Interviewer: The target is a DUF7673 domain-containing protein from Pseudomonas: MAKGVKPAPLREIDIDDDVLSCLNQLVAAAISGTQSAEPVAAFLMAWHDAERHGGFDFSELPRMQPAARQAAVKLFGWLSENPVTPGDLGLDIIFQAIGTRWAY

The starting design is a minibinder: MREETEEERRRREERRREAARLVADLLDPEEIAEVMRMLDEEMRIYYQFLKILAGNKEAIKLYLEEFRRQ

A model of the two together, with the target as the first chain:
């Protein structure tokens, strides 16, 4: 009868290569297991589900590596023109994994 | 209608081929077969997320592990 919860259908949004690279870098940084991963994960989780994970504290930006900060700023700017959720981009499952890892 | 147009089928097949290329150098044959099976089940894995995870074997494996928990 019912299958498990299905992932949301992907929106067909053309994402610039620059933004794809930013997302690639931010996900890699968030799962890296280093001390600098925590503020990157918080940035992504605020986009994913701020009600559950809280917002992102901008004073945390200096704790990110320079490439990660630049990627976060570019993604934020892109979102101002393309108001989508991580789920719209097919990122719900990987972001759930990130959120679970950083919940404790 | 629920029927897929020829153009939509072409786009879906093109996405599938590109996904295979993106993971070919990152995953072993068994893992590649798993990803391709998930893509065949149209609602389990999203092509666009593979482009975002490109080059990141750990992210792709973490995704697959979390997907199995769902």
């Amino acid at each position: 009868m019912a299958k498990g919860v299905k992932p949301a259908p992907l929106r067909e949004i053309d994402i610039d290569d620059d933004v794809l690279s930013c997302l690639n870098q931010l996900v890699a940084a968030a799962i890296s297991g280093t001390q600098s991963a925590e503020p990157v994960a918080a940035f992504l989780m605020a986009w994913h589900d701020a009600e559950r994970h809280g917002g992102f504290d901008f004073s945390e930006l200096p704790r990110m590596q320079p490439a990660a900060r630049q990627a976060a700023v570019k993604l934020f700017g892109w979102l101002s023109e393309n108001p989508v959720t991580p789920g719209d981009l097919g990122l719900d499952i990987i972001f759930q994994a990130i959120g679970t890892r950083w919940a404790y | 209608m629920r029927e897929e147009t020829e153009e939509e089928r072409r786009r879906r097949e093109e996405r599938r081929r590109e996904a295979a290329r993106l993971v070919a150098d990152l995953l072993d044959p068994e893992e590649i077969a798993e990803v391709m099976r998930m893509l065949d089940e149209e609602m389990r894995i999203y092509y666009q997320f593979l482009k975002i995870l490109a080059g990141n074997k750990e992210a792709i494996k973490l995704y697959l592990e979390e997907f199995r928990r769902q």

Designer: All the structures and outcomes here are model predictions, and none has been checked by experiment.

Interviewer: The first step mutates the binder's Tyr46 to Ile in helix 3 and Phe67 to Arg in helix 4. The starting design has no reliable pose, so their contacts are unknown. Does this make a better predicted binder?

Designer: No, a worse one. Its placement is also uncertain, so contacts offer no explanation. The start remains the working design.

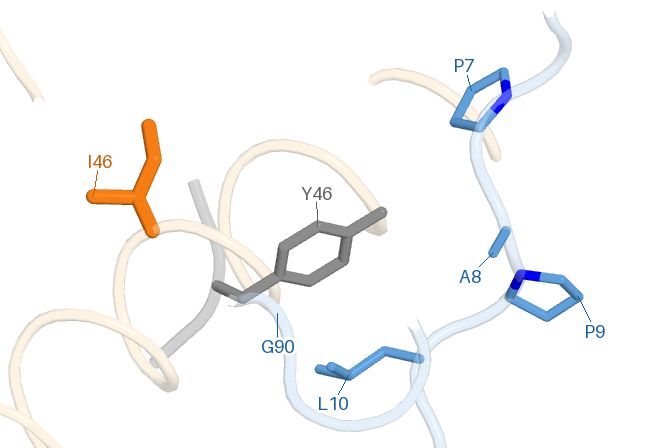
Tyr46 to Ile near the target's Pro7, Leu10 and Gly90, with old side chains gray, new ones orange and target residues blue. Throughout, dashed lines are the polar contacts of just the one model drawn; a bond that most other predictions lack is treated as absent in the text.

Interviewer: What do Gln48 to His and Ile52 to Leu, both in helix 3 and without known contacts, do to predicted affinity?

Designer: Nothing meaningful; it holds steady. There is still no dependable pose to interpret, and neither mutation is kept.

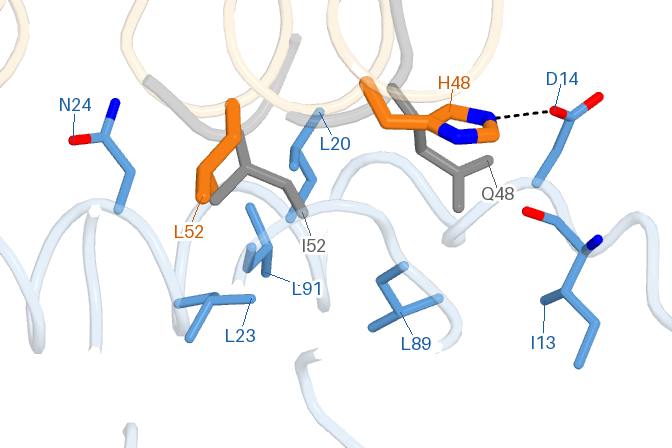
Gln48 to His and Ile52 to Leu, with the target's Ile13, Leu20, Leu23, Leu89 and Leu91.

Interviewer: Do Leu53 to Arg in helix 3 and Ala59 to Thr in helix 4, again with unknown contacts, leave predicted affinity intact?

Designer: No, it drops. Both mutations add polarity, but with the binding mode unresolved I can't say which matters. The working design stays as it is.

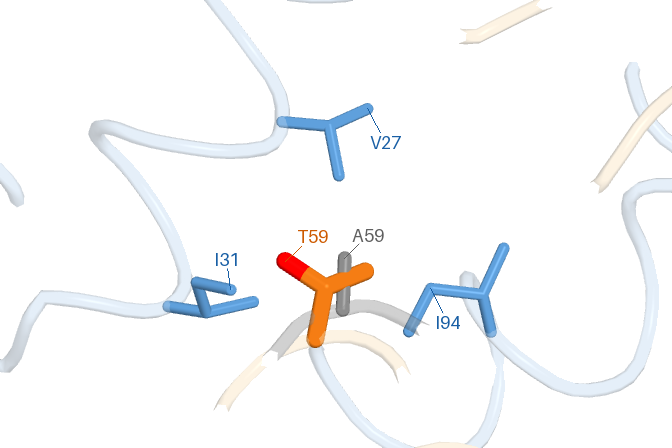
Ala59 to Thr, with the target's Val27, Ile31 and Ile94.

Interviewer: Next, Met43 to Gln in helix 3 comes with Phe67 to Arg. Neither old residue has an established partner. Does the pair do anything to predicted binding?

Designer: Yes, it strengthens it, and a credible pose emerges. Arg67 lies against the target's Ile93, while Gln43 makes no consistent contact. Arginine may suit the edge of a hydrophobic patch, since its stalk can pack while its charge stays in water. But Arg67 also appears in the unfavorable first step, and neither mutation is tried alone, so the credit belongs to the pair. Both enter the working design.

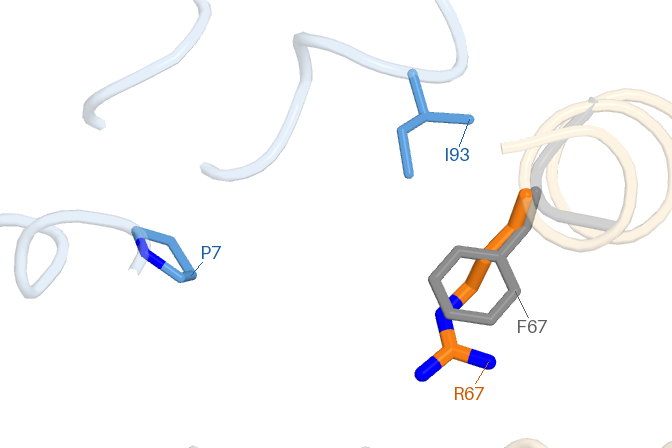
Phe67 to Arg, with the target's Pro7 and Ile93.

Interviewer: Now Ile45 to Asn and Asn56 to Phe. Ile45, in helix 3, rests on the target's Leu10 and Gly90. Asn56, in the loop before helix 4, grazes the target's Asn24, Ala28 and Ile31. Does predicted binding go down?

Designer: Yes, sharply, and the pose becomes uncertain. Asn45 may be too polar for its hydrophobic contact, or Phe56 too bulky for the loop. The step can't separate them, and both are discarded.

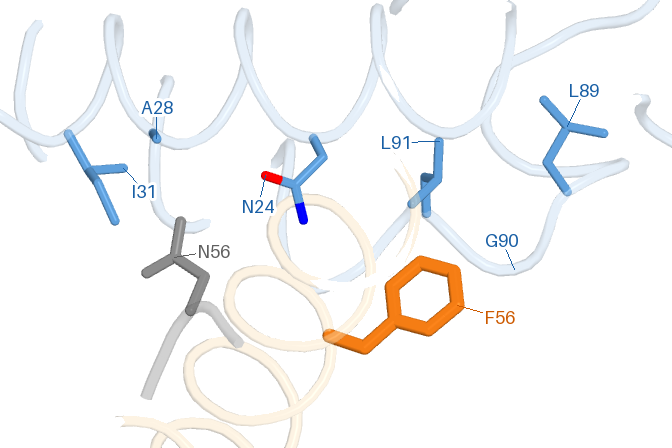
Asn56 to Phe, laid onto the earlier pose, with the target's Asn24, Ala28 and Ile31.

Interviewer: Leu53, in helix 3, sits against the target's Val27. What is the expected outcome of Leu53 to Ala, relative to the working design?

Designer: Likely a large improvement. Ala53 only brushes the target's Asn24. Elsewhere, the binder's Glu66 gains packing against the target's Gln96, while the binder's Gln48 and Lys51 lose theirs against the target's Ile15 and Leu20. My inference is that leucine crowds this spot and a small side chain lets the helices settle differently. That fits the earlier setback with a large arginine here, though it had a partner mutation. Ala53 joins the working design.

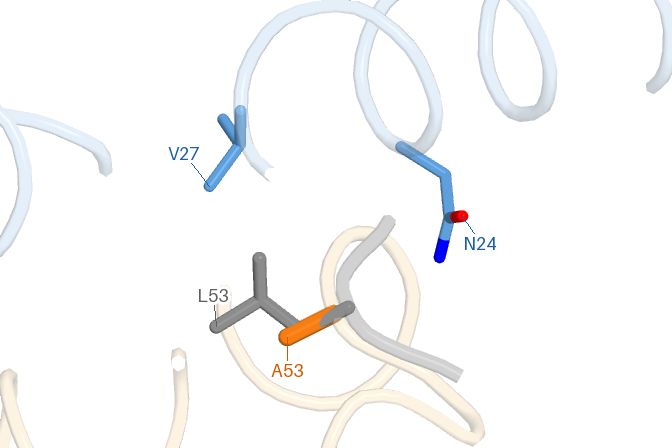
Leu53 to Ala, with the target's Asn24 and Val27.

Interviewer: Glu58, in helix 4, leans on the target's Ile31 and forms a salt bridge with its Arg101. Does Glu58 to Phe make a better predicted binder?

Designer: No, a worse one. Phe58 still meets Ile31, but the salt bridge is gone. Glutamate can pack with its methylene groups and pair with arginine through its charge, and the ring apparently replaces only the packing. Glu58 stays.

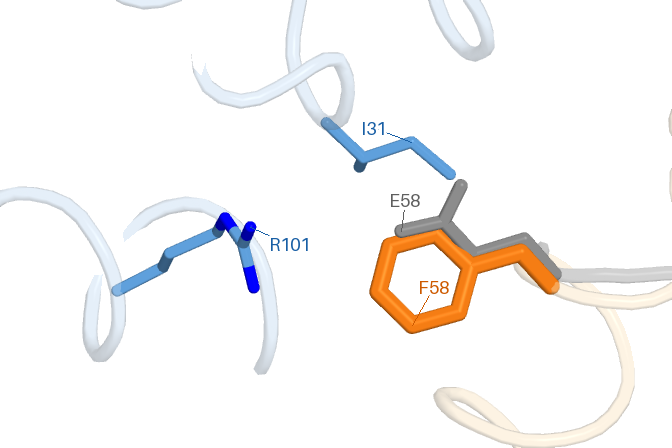
Glu58 to Phe, with the target's Ile31 and Arg101.

Interviewer: Phe49, in helix 3, presses against the target's Ile94. What does Phe49 to Tyr do to predicted affinity?

Designer: It lowers it greatly. Tyr49 reaches the target's Leu91 as well as Ile94, but the binder's Tyr63 loses its contact with Ile94. The added hydroxyl may be costly to bury in this hydrophobic site, and it may disturb the neighboring ring. The working design keeps Phe49.

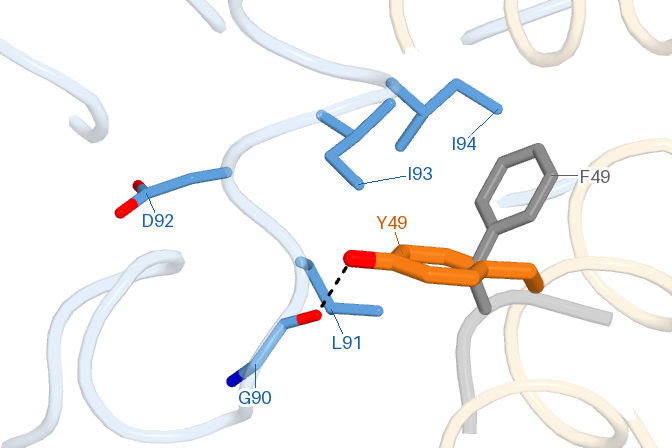
Phe49 to Tyr, with the target's stretch from Gly90 to Ile94.

Interviewer: The loop residue Asn56 makes only glancing contact with the target's Asn24, Ala28 and Ile31. Does Asn56 to Gly leave predicted affinity intact?

Designer: No, it drops steeply, and the binder no longer has a well-defined position. Such light contacts hardly explain that. Asparagine often caps the start of a helix, so it may hold this loop and helix 4 in shape, a job that flexible glycine, or the earlier phenylalanine, might do poorly. Asn56 stays.

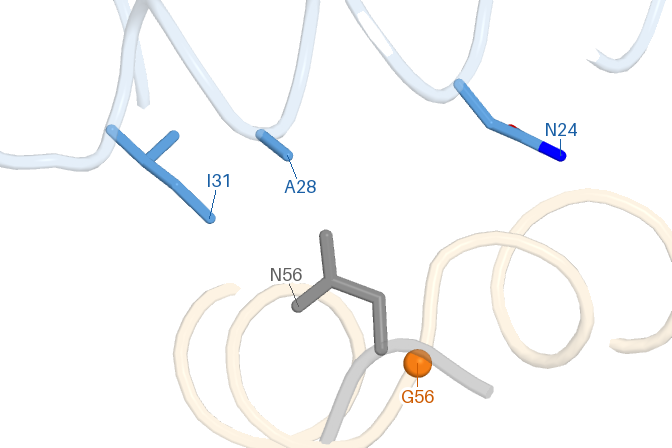
Asn56 to Gly, with the target's Asn24, Ala28 and Ile31.

Interviewer: Gln70, at the binder's C-terminus, hydrogen bonds to the target's Gln96. Does Gln70 to Ala do anything to predicted binding?

Designer: Not really, it's neutral. Ala70 has no lasting contact, and the binder's Glu66 now hydrogen bonds to Gln96. That may compensate, or a bond from a mobile chain end may be worth little anyway. The mutation isn't carried forward.

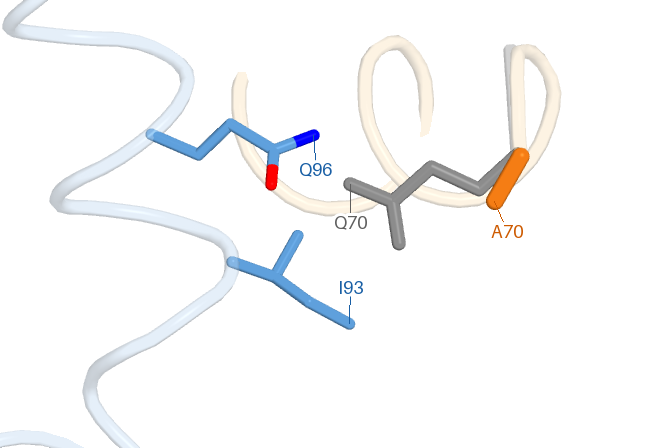
Gln70 to Ala, with the target's Ile93 and Gln96.

Interviewer: Take Glu58 to Tyr with Glu66 to Asp, both in helix 4. Glu58 contacts the target's Ile31 and Arg101, and Glu66 lies along its Ile93, Gln96 and Ala97. Does predicted binding go down?

Designer: Yes, a long way, and the pose shifts. Tyr58 has no salt bridge and just skims Ile31 and Ala97, while the shorter Asp66 retains only Ile93. The binder's Leu62 comes off the target's Ile31 and Ile94, and Gln48 comes off the target's Leu89. There are new hydrogen bonds to the target's backbone, from Arg44 to Glu12 and from Gln48 to Ile13 and Ile15, but they don't seem to repay the loosening of helix 4. Either mutation could be responsible, and neither is kept.

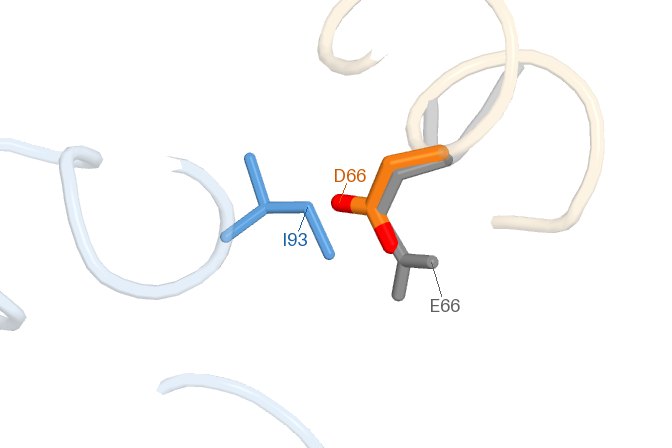
Glu66 to Asp beside the target's Ile93, with the old binder laid onto the new pose.

Interviewer: Ile45, in helix 3, now packs against the target's Gly90. What outcome is expected for Ile45 to Ala?

Designer: Likely severe impairment. Ala45 scarcely reaches Gly90. Because glycine has no side chain, the binder probably has to supply the hydrophobic bulk that covers this stretch of backbone. That would also fit the loss in the pair containing Asn45. Ile45 remains.

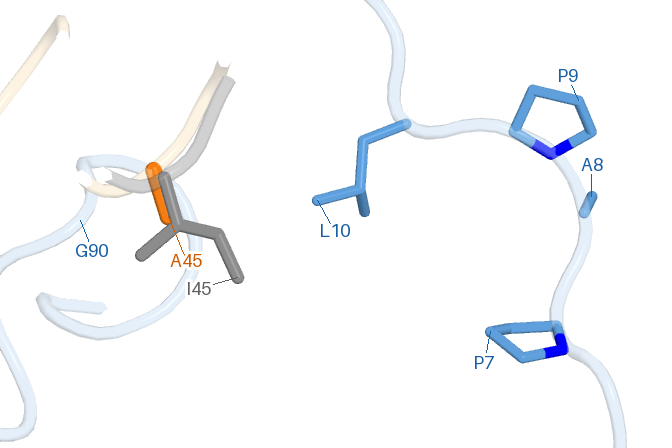
Ile45 to Ala, with the target's Pro7 to Leu10 and Gly90.

Interviewer: Next are Ala54 to Leu and Tyr63 to Met. Ala54, in the loop, hydrogen bonds through its backbone to the target's Asn24. Tyr63, in helix 4, covers the target's Ile93 and Ile94. Is this a better predicted binder?

Designer: No, a much worse one, with no trustworthy pose. Leucine might crowd the loop where it approaches Asn24, or methionine might be a poor substitute for a broad ring over the isoleucines. The effects can't be separated, and both mutations are dropped.

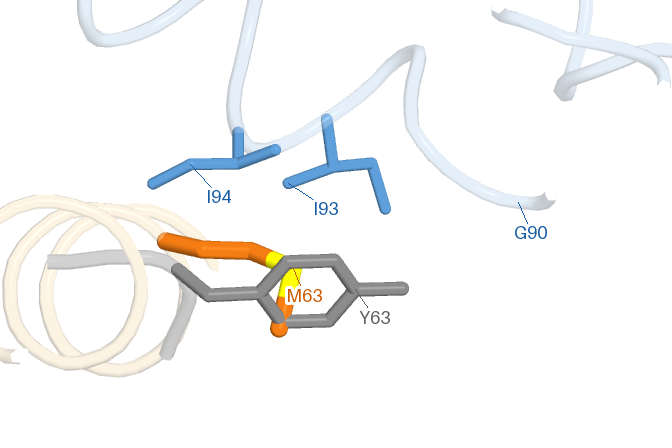
Tyr63 to Met, laid onto the earlier pose, with the target's Gly90, Ile93 and Ile94.

Interviewer: Tyr46, in helix 3, makes faint contact with the target's Ile93. What does Tyr46 to Met do to predicted affinity?

Designer: Nothing meaningful; it holds steady. Met46 has no regular partner on the target, and the binder's Lys51 regains contact with the target's Leu20. The ring at 46 seems dispensable for binding, though the first step cautions against assuming that any replacement will do. The working design is unchanged.

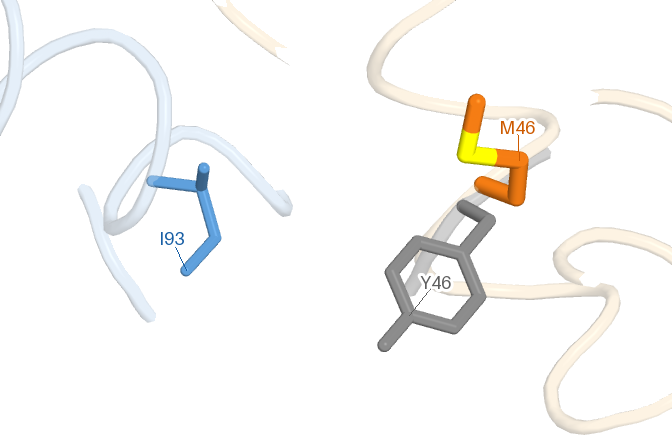
Tyr46 to Met, with the target's Ile93.

Interviewer: Now Tyr46 to Asn is combined with Phe49 to Tyr. The old residues brush the target's Ile93 and pack against its Ile94, respectively. Is predicted affinity left intact?

Designer: No, it falls heavily. Asn46 makes no stable contact. Tyr49 hydrogen bonds to the target's backbone from Gly90 through Ile93 and packs against Gly90, Leu91, Ile93 and Ile94. The binder's Gln48 trades the target's Leu89 for packing and a backbone hydrogen bond at Ile15, and Lys51 meets the target's Leu20. Yet the binder's Tyr63 again loses Ile94.

Tyr49 alone gives a similar predicted drop, so it is the likelier cause. Even with hydrogen-bond partners, its hydroxyl seems not to make up for the disturbed packing. Neither mutation is kept.

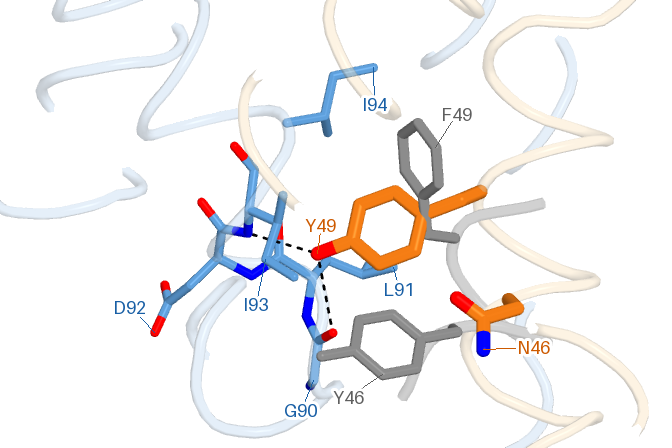
Phe49 to Tyr and Tyr46 to Asn, with the target's Gly90 to Ile94.

Interviewer: Ala59, in helix 4, lightly touches the target's Val27, Ile31 and Ile94. Does Ala59 to Ser do anything to predicted binding?

Designer: Yes, it weakens it dramatically, and the pose becomes unreliable. Those neighbors are all hydrophobic, so a hydroxyl would probably give up its water and find no partner. Serine also favors a helix less than alanine does. The earlier pair containing Thr59 points the same way. Ala59 stays.

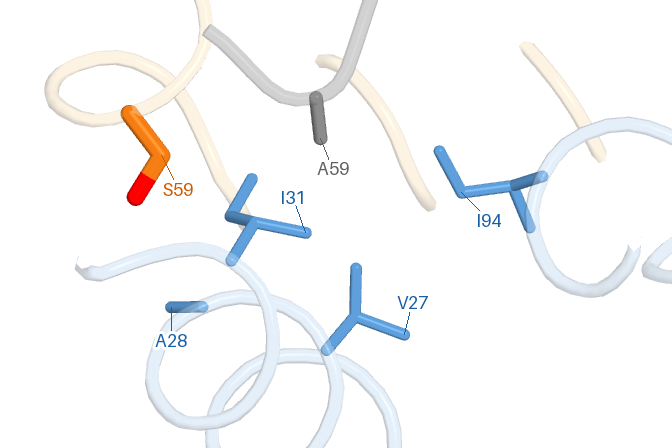
Ala59 to Ser, laid onto the earlier pose, with the target's Val27, Ala28, Ile31 and Ile94.

Interviewer: Consider Phe49 to Gln with Asn56 to Thr. Phe49 rests on the target's Ile94, and Asn56 skims its Asn24, Ala28 and Ile31. Does predicted binding go down?

Designer: Yes, drastically, with no clear binding mode left. Glutamine puts a polar amide in a hydrophobic site, and branched threonine may reshape the loop. Both positions are sensitive to single mutations, so either could account for it. Both are rejected.

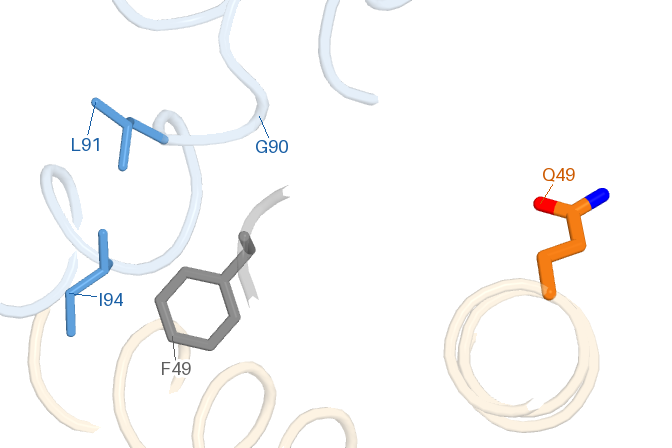
Phe49 to Gln, laid onto the earlier pose, with the target's Gly90, Leu91 and Ile94.

Interviewer: Leu62, in helix 4, nestles among the target's Ile31, Ile94 and Ala97. What is the expected outcome of Leu62 to Glu?

Designer: Likely far weaker binding, and the model can't place the binder with confidence. Burying a carboxylate among those side chains is probably too costly, even with the target's Arg101 nearby. Leu62 is retained.

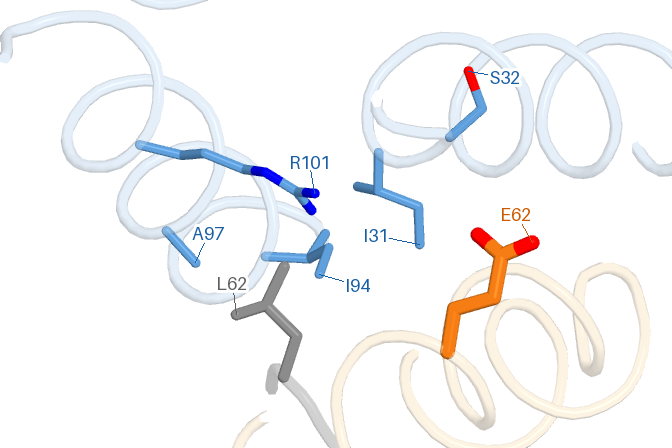
Leu62 to Glu, laid onto the earlier pose, with the target's Ile31, Ile94, Ala97 and Arg101.

Interviewer: At that same site among the target's Ile31, Ile94 and Ala97, does Leu62 to Phe make a better predicted binder?

Designer: No, a far worse one. Phe62 keeps Ile31 and Ala97 and reaches the target's Arg101, but loses Ile94. Taken with the glutamate result, this suggests that the site needs both hydrophobicity and the right shape, with branched leucine fitting where a flat ring can't. Leu62 stays.

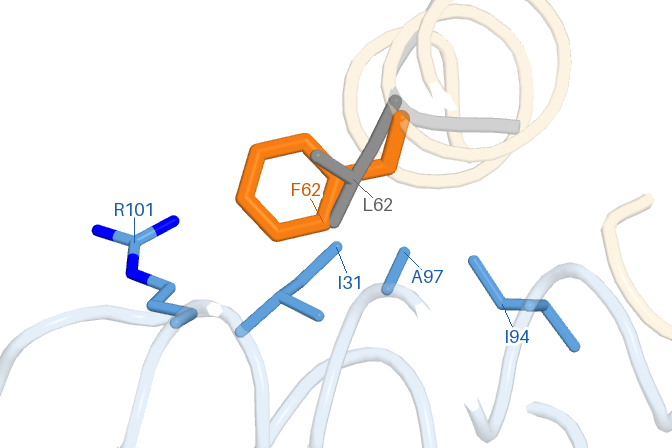
Leu62 to Phe, with the target's Ile31, Ile94, Ala97 and Arg101.

Interviewer: Which design comes out best overall?

Designer: The one carrying Met43 to Gln, Leu53 to Ala and Phe67 to Arg. It has a confidently modelled interface and is predicted to bind far better than the start: MREETEEERRRREERRREAARLVADLLDPEEIAEVMRMLDEEQRIYYQFLKIAAGNKEAIKLYLEERRRQ

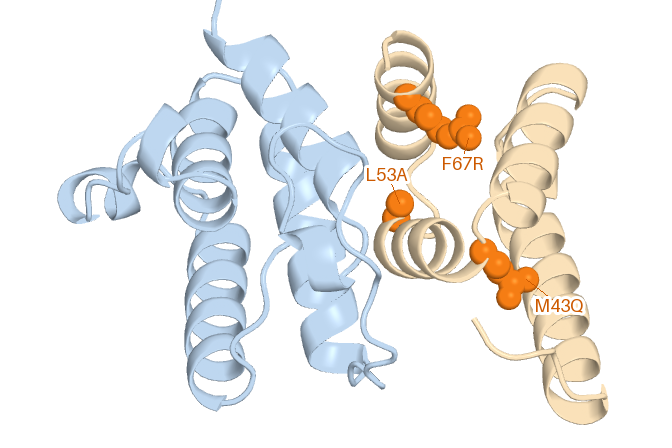
The whole final complex, with the target pale blue, the binder pale orange and the side chains that differ from the start as orange spheres.

Interviewer: What does this target want from a binder?

Designer: The predictions favor closely fitted hydrophobic side chains from helices 3 and 4. That means Phe49 on the target's Ile94, Leu62 among its Ile31, Ile94 and Ala97, and Ile45 over its Gly90. They also favor small alanines at binder positions 53 and 59, asparagine at 56 in the loop, and Glu58 paired with the target's Arg101.

Other modelled contacts are less certain in value, because no step changes them alone. The binder's Tyr63, Glu66 and Arg67 gather around the target's Ile93, and its Arg44 and Gln48 cover the target's Leu10. The binder's Ile52 lies on the target's Leu23 and Leu91, and the backbones of Ile52 and Ala54 hydrogen bond to the target's Asn24. Binder positions 46 and 70 show some tolerance.

The predictions disfavor polar groups at 49, 59 and 62, extra bulk at 53 and 62, shrinking 45, loosening the loop at 56, and trading the salt bridge at 58 for a ring. They also give little reason to chase new hydrogen bonds at the expense of packing around the target's Ile94.